Q: What is the target, and where does the binder sit on it?

The target sequence is: MATLPPGGGPKDQYDLGYGYVLRKDYPLAEQTFRDFLRRYPGDRLALDAQYWLGESLFLQKNFREAADAFLVLTQKAGTNPKGADAFLRLGQSLAALNQKDMACASFAQVGARYPRASVNVKQAVEREQKRVHCL

The starting nanobody, numbered sequentially along its chain, is: EVQLVESGGGLVQPGGSLRLSCAASGFDFDLFYMSWVRQAPGKGLEWVATINPNGGKTDYVDSVKGRFTISRDNAKKSLYLQMNSLRAEDTAVYYCARILLKDDPPDYRGQGTLVTVSS

The predicted pose of the binder on its target:
């Protein structure tokens, strides 16, 4: 497992994991962000780490584990804008698992709970809703 | 923390009615299929009814069709079971249950509410 030497902090662990994302080493990114979340669960980067854990799982096509990770993020985000991204990716993960009704429910949460989500996220939600035939 | 709290059980005569409620907290209630399951004295758990996330699709065990109605209010994070024309064989502890994926077994249930149908 990729870990920091003694004396490293949460920022260093996060940067390590993100480096693996940039290199498309998603298994190592996954392990590094799991370790971050175990070691630094209250850190200000924890929501970002949870997002990249989910994204790393998603890009490995581990959609059940990606859905679990994004579900955790939706529960912790509160009003944080990452909640919108989490519901979008949760919906995409559920759709890949052939869970249409739950995917559509997840996409609907973006409009219902994050009215100030970016135009890009809102447009992605609309495209996904059409693709999955939610309406 | 996921919590499901059932209420509305009690003693009722045959032919009577009860409405069960389940208050949900600690999760995004609107995402999930929800179910009622029941356990008669000395018996195993029996599935009673299931409702999809938006409430538009319901399903029931044959023994309760036409008598029981499952519903949900997503704004109130609440699940309901309207039970009409109650029979002695409906006597059971009734549990509110969450289903993570449509075909999965429930991953959480509450402590239950007792319904006794007796003369």
């Amino acid at each position: 497992m990729a870990t920091l030497p003694p004396g490293g902090g949460p920022k260093d662990q996060y940067d390590l994991g993100y480096g693996y994302v940039l290199r498309k080493d998603y298994p190592l990114a996954e392990q590094t962000f799991r370790d971050f979340l175990r070691r630094y669960p209250g850190d200000r980067l924890a929501l970002d780490a949870q997002y990249w854990l989910g994204e790393s799982l998603f890009l490995q096509k581990n959609f059940r584990e990606a859905a679990d990770a994004f579900l955790v993020l939706t529960q912790k985000a509160g009003t944080n804008p990452k909640g919108a991204d989490a519901f979008l990716r949760l919906g995409q993960s559920l759709a890949a698992l052939n869970q249409k009704d739950m995917a559509c429910a997840s996409f609907a949460q973006v409009g219902a709970r994050y009215p100030r989500a970016s135009v890009n996220v809102k447009q992605a939600v609309e495209r996904e809703q059409k693709r999955v035939h939610c309406l | 923390e996921v919590q499901l709290v059932e209420s509305g059980g009690g003693l009722v005569q045959p032919g009577g009615s009860l409405r069960l409620s389940c208050a949900a907290s600690g999760f995004d209630f609107d995402l999930f299929y929800m179910s009622w399951v029941r356990q008669a004295p000395g018996k195993g758990l029996e599935w009673v009814a299931t409702i999809n996330p938006n409430g538009g699709k319901t399903d029931y065990v044959d023994s309760v069709k036409g008598r029981f109605t499952i519903s949900r209010d997503n704004a109130k994070k609440s699940l309901y079971l309207q039970m009409n024309s109650l029979r002695a064989e409906d006597t059971a502890v009734y549990y509110c249950a969450r289903i993570l994926l449509k075909d999965d077994p429930p991953d959480y249930r509450g402590q239950g509410t007792l319904v006794t149908v007796s003369s």

A: The target is YbgF, a Tol-Pal system protein from Hyphomicrobiales. Its largely helical site combines nonpolar Leu71, Phe87, Met102 and Ala105 with charged Arg64, Asp68, Asp101 and Arg113. All structures and binding outcomes here are computed, not measured.

Q: Does isoleucine in place of Leu31, in CDR1, improve binding?

A: Yes, an improvement is predicted, and this becomes the template, the design that further edits build on. Leucine rests against the target's Phe87, Ala105 and Ser106. Isoleucine keeps only Ala105 in this model, and the binder's Phe32 loses contact with target Met102, so the contacts don't explain the gain.

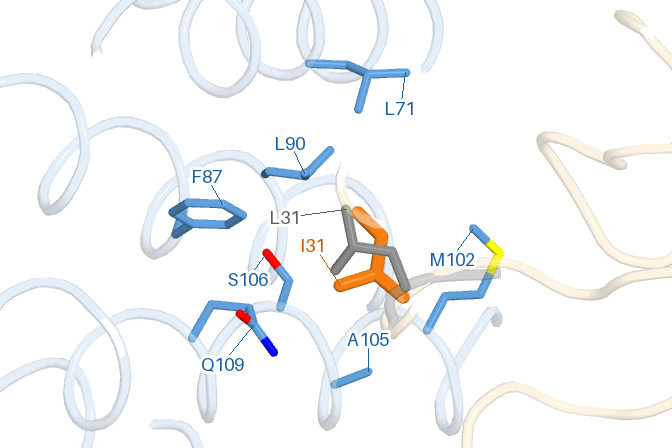
Isoleucine (orange) in place of Leu31 (gray), with target residues in blue, including Phe87, Ala105 and Ser106. The close-ups each come from a single predicted structure, whose polar contacts are dashed; the text follows the consensus of the predictions, so the two can differ.

Q: Is binding lost with lysine in place of Leu100, in CDR3?

A: No, predicted binding increases, and the template takes the lysine. Leucine only grazes the target, whereas lysine forms a salt bridge with its Asp68, probably putting a nearby negative charge to use.

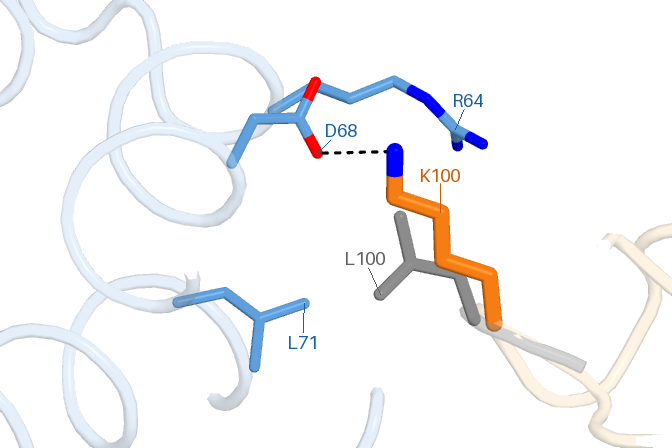
Lysine in place of Leu100, near target Arg64, Asp68 and Leu71.

Q: What is the expected outcome of lysine in place of Asn52, in CDR2?

A: Binding is likely impaired relative to the template. Asparagine's hydrogen bond to target Asp101 becomes a salt bridge, but the binder's Lys57 loses its own bridge to that residue. The two lysines may compete for one carboxylate, and new contacts elsewhere don't compensate.

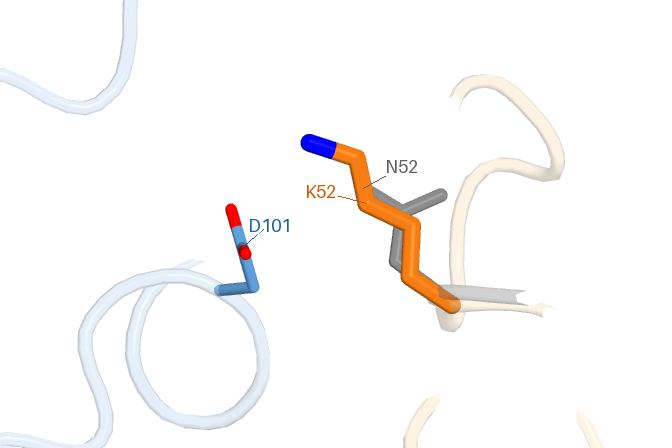
Lysine in place of Asn52, beside target Asp101.

Q: Is leucine in place of Asp28, in CDR1, predicted to beat the template?

A: No, they are roughly equal, so aspartate stays. Leucine keeps contact with target Phe87 and adds Gln75, but gives up the salt bridge to target Arg113, which now has the binder's like-charged Lys77 nearby. These changes may cancel out.

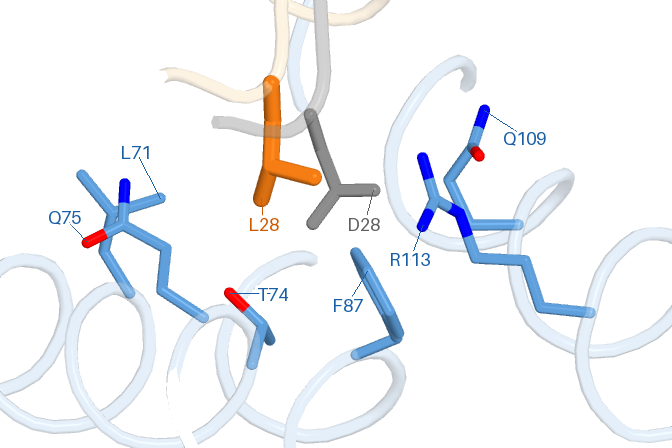
Leucine in place of Asp28, near target Gln75, Phe87 and Arg113.

Q: Does serine in place of Asp104, in CDR3, improve binding?

A: No, predicted binding is neither better nor worse, and the template stands. Serine loses the salt bridge to target Arg64 and finds no lasting partner, suggesting that this bridge contributes little.

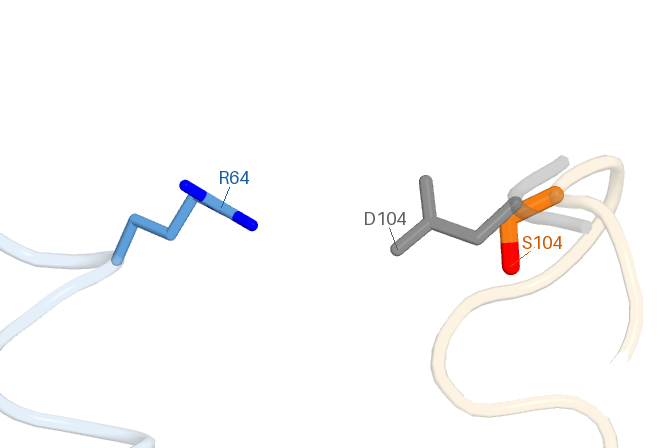
Serine in place of Asp104, near target Arg64.

Q: Is binding lost with arginine in place of Asn52?

A: Yes, modelled binding declines. Like lysine, arginine replaces the hydrogen bond to target Asp101 with a salt bridge, while the binder's Lys57 loses its own. A second positive charge seems to displace the first.

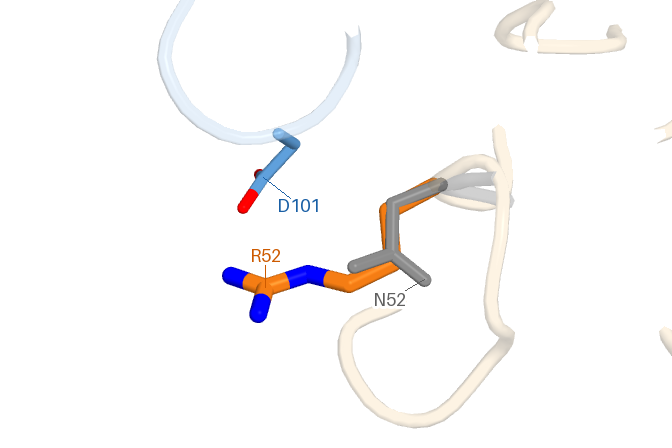
Arginine in place of Asn52, beside target Asp101.

Q: What is expected from serine in place of Ile31?

A: Binding is likely to be severely impaired. In the template, isoleucine lies against target Ala105 and Ser106, but the serine variant cannot be placed reliably. A small polar side chain presumably leaves this mostly nonpolar patch poorly filled.

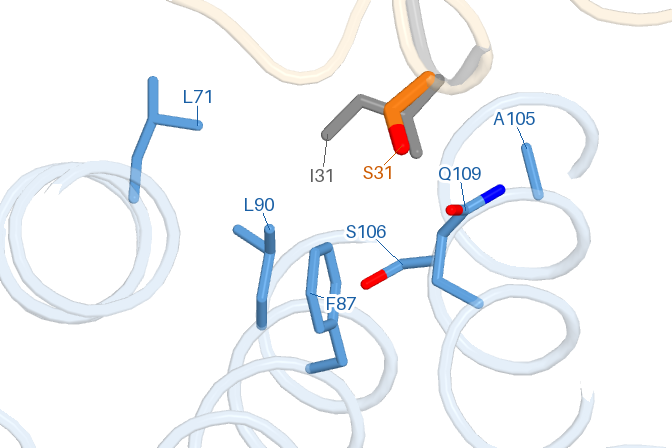
Serine in place of Ile31, overlaid on the template's pose near target Phe87, Ala105 and Ser106.

Q: Is glutamine in place of the binder's Leu101, in CDR3, predicted to be an improvement?

A: No, it is a large step backward. Leucine nestles against target Arg64, Gln99 and Met102, while glutamine yields no trustworthy binding arrangement. The likely cost is putting a polar amide where a hydrocarbon fits.

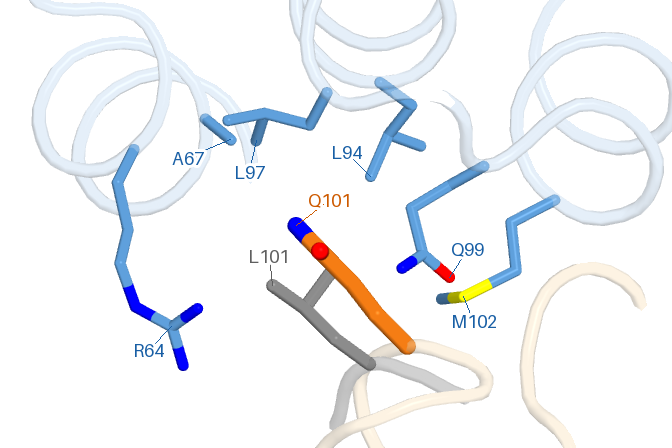
Glutamine in place of Leu101, overlaid on the template's pose near target Arg64, Gln99 and Met102.

Q: Does valine in place of Lys100 improve binding?

A: No, the prediction is a regression. Short, uncharged valine loses the salt bridge to target Asp68 and merely brushes Met102. Both leucine and valine rank below lysine, which points to the value of that charge pair.

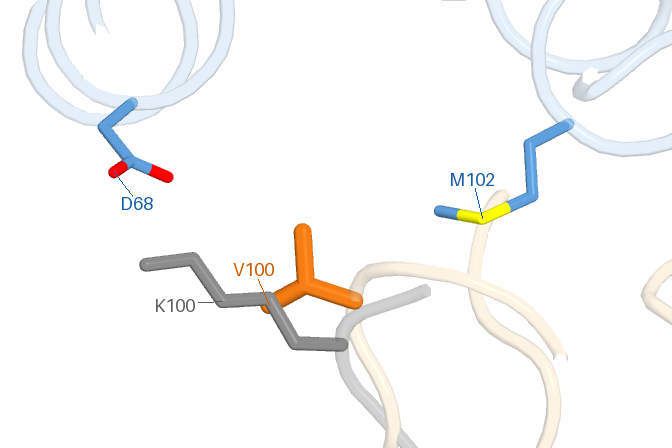
Valine in place of Lys100, near target Asp68 and Met102.

Q: Is binding lost with aspartate in place of Tyr33, in CDR1?

A: Yes, predicted binding falls sharply. Tyrosine hydrogen-bonds to target Asp101 and lies against both it and Met102. The variant has no dependable placement, plausibly because it removes the ring and brings a negative charge toward Asp101.

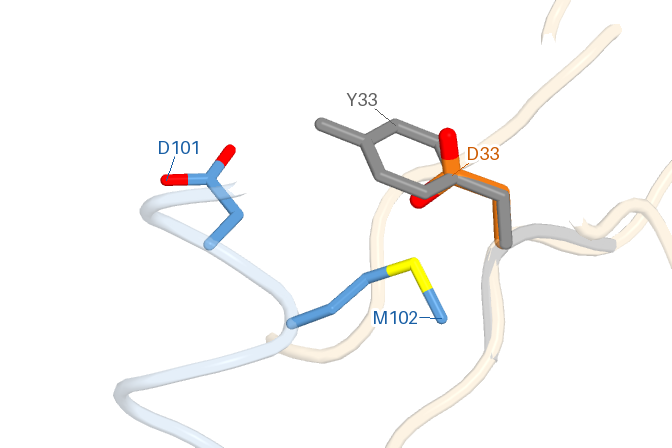
Aspartate in place of Tyr33, overlaid on the template's pose near target Asp101 and Met102.

Q: What is the expected outcome of leucine in place of Ile31, restoring the starting residue?

A: Binding is likely impaired. Both isomers touch target Ala105 and Ser106, but with leucine the binder's Asp28 loses contact with target Phe87. Isoleucine ranks higher in both comparisons, perhaps because its branching fits the surface better.

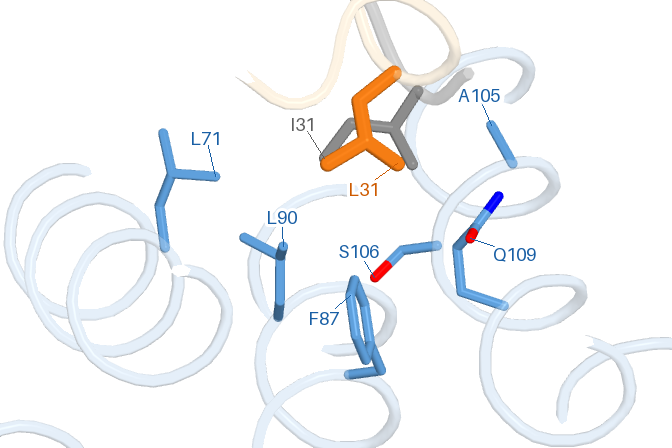
Leucine in place of Ile31, near target Phe87, Ala105 and Ser106.

Q: Is histidine in place of Asn52 predicted to improve on the template?

A: No, it is a step backward. Histidine keeps the hydrogen bond to target Asp101, yet the binder's Lys57 loses its bridge there, and its Tyr33 and Pro53 lose some packing. All three larger replacements disturb Lys57, so crowding may matter more than charge.

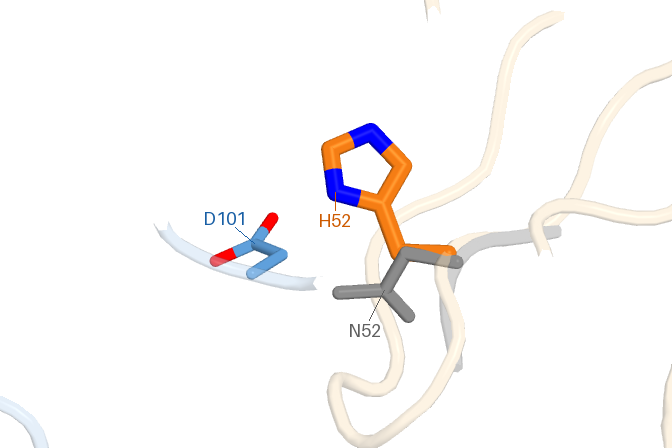
Histidine in place of Asn52, beside target Asp101.

Q: Does tryptophan in place of Asp28 improve binding?

A: Yes, it is a predicted improvement and joins the template. The salt bridge to target Arg113 goes, but tryptophan spreads across the target's Thr74, Gln75, Phe87 and Arg113 and hydrogen-bonds to Thr74. The binder's Ile31 also reaches Phe87, though its Pro53 leaves target Ala105. The broad ring apparently more than repays the lost bridge, where leucine only breaks even.

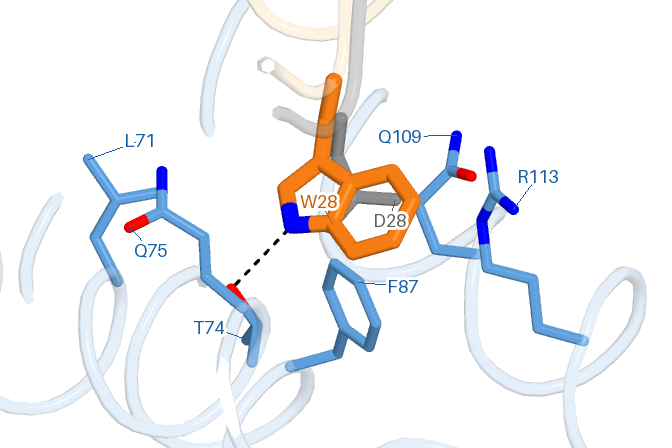
Tryptophan in place of Asp28, near target Thr74, Gln75, Phe87 and Arg113.

Q: Is binding lost with glutamine in place of Pro53, in CDR2?

A: Yes, computed binding declines steeply. Proline sits against target Asp101 and Met102. Glutamine hydrogen-bonds to the Asp101 backbone but gives up Met102. The binder's Asn52 also loses its hydrogen bond, and its Leu101 loses contact with Met102. Proline's rigidity may keep this region aligned.

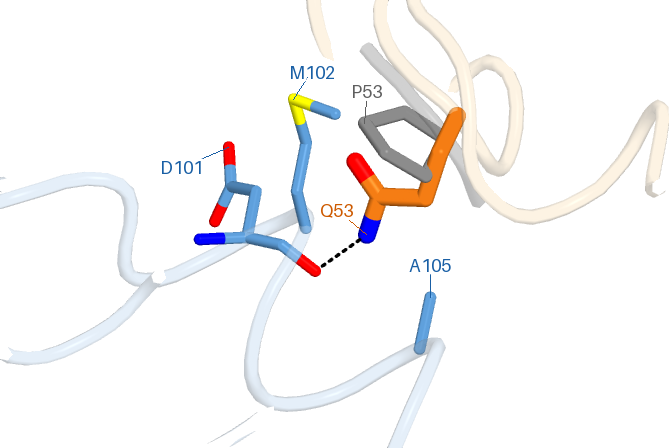
Glutamine in place of Pro53, near target Asp101, Met102 and Ala105.

Q: What is expected from asparagine in place of Gly26, in CDR1?

A: Binding is likely comparable, and glycine stays. Either residue only skims target Gln75, so the added amide seems to have little to engage.

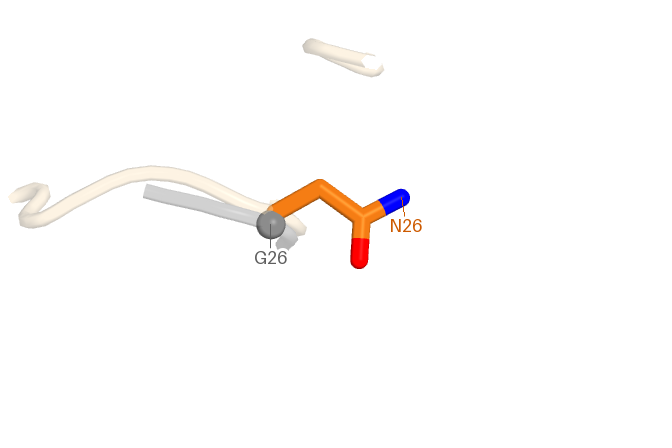
Asparagine in place of Gly26, with no target residue close enough to show.

Q: Is tryptophan in place of Tyr33 predicted to be an improvement?

A: No, it is roughly equal, so the template keeps tyrosine. The hydrogen bond to target Asp101 disappears, but contact with Asp101 and Met102 persists. Alongside the aspartate trial, this suggests that the aromatic surface matters more than the hydroxyl.

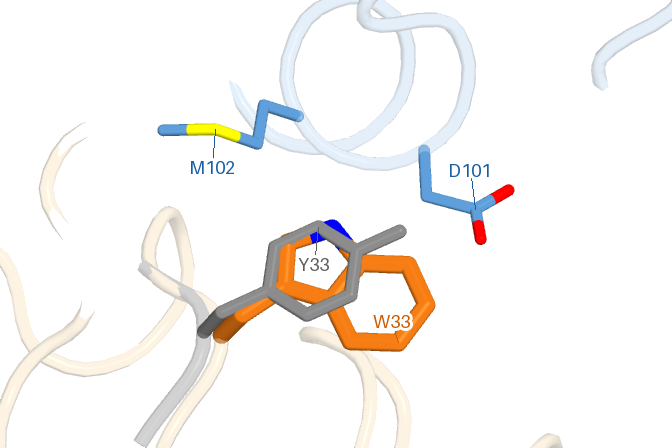
Tryptophan in place of Tyr33, beside target Asp101 and Met102.

Q: Does phenylalanine in place of Gly26 improve binding?

A: No, predicted binding is about the same, and the template is unchanged. Like glycine, phenylalanine hardly reaches target Gln75. The binder's Leu101 gains contact with target Leu97, without evident benefit.

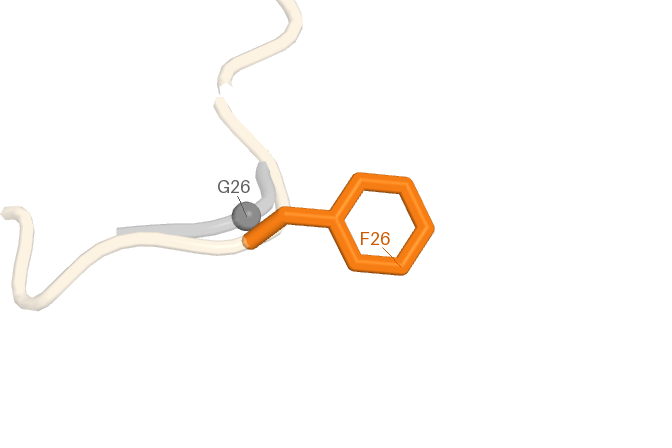
Phenylalanine in place of Gly26, with no target residue near enough to draw.

Q: Which design ranks highest overall?

A: The one with isoleucine in place of Leu31, lysine in place of Leu100 and tryptophan in place of Asp28. Its predicted binding is far better than the starting design's, and its interface is modelled with confidence.

Its sequence is: EVQLVESGGGLVQPGGSLRLSCAASGFWFDIFYMSWVRQAPGKGLEWVATINPNGGKTDYVDSVKGRFTISRDNAKKSLYLQMNSLRAEDTAVYYCARIKLKDDPPDYRGQGTLVTVSS

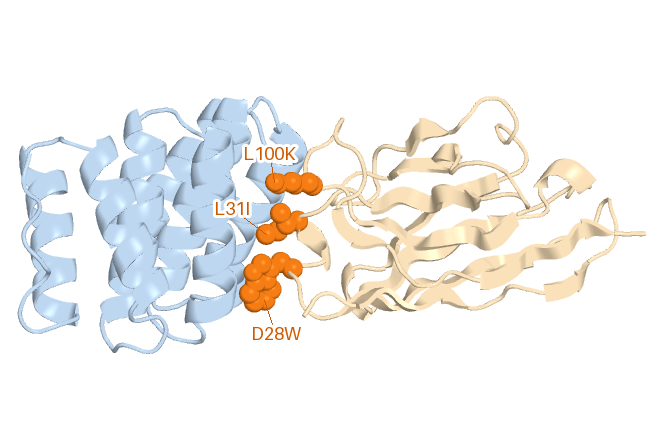
The final complex, with the target pale blue, the binder pale orange and the changed side chains as orange spheres.

Q: What does this target want from a binder?

A: The predictions favor a broad aromatic at binder position 28, against target Thr74, Phe87 and Arg113; isoleucine at 31, near target Ala105; and a long positive side chain at 100, paired with target Asp68. Around the target's Asp101 and Met102, they favor keeping an aromatic at binder position 33, along with the binder's compact Asn52, rigid Pro53 and nonpolar Leu101, and leaving its Lys57 salt bridge undisturbed.

They argue against bulkier residues at binder position 52, nonpolar ones at 100, and the polar replacements tried at 31, 33, 53 and 101. Binder positions 26 and 104 appear tolerant, with no predicted gain from the edits tried there.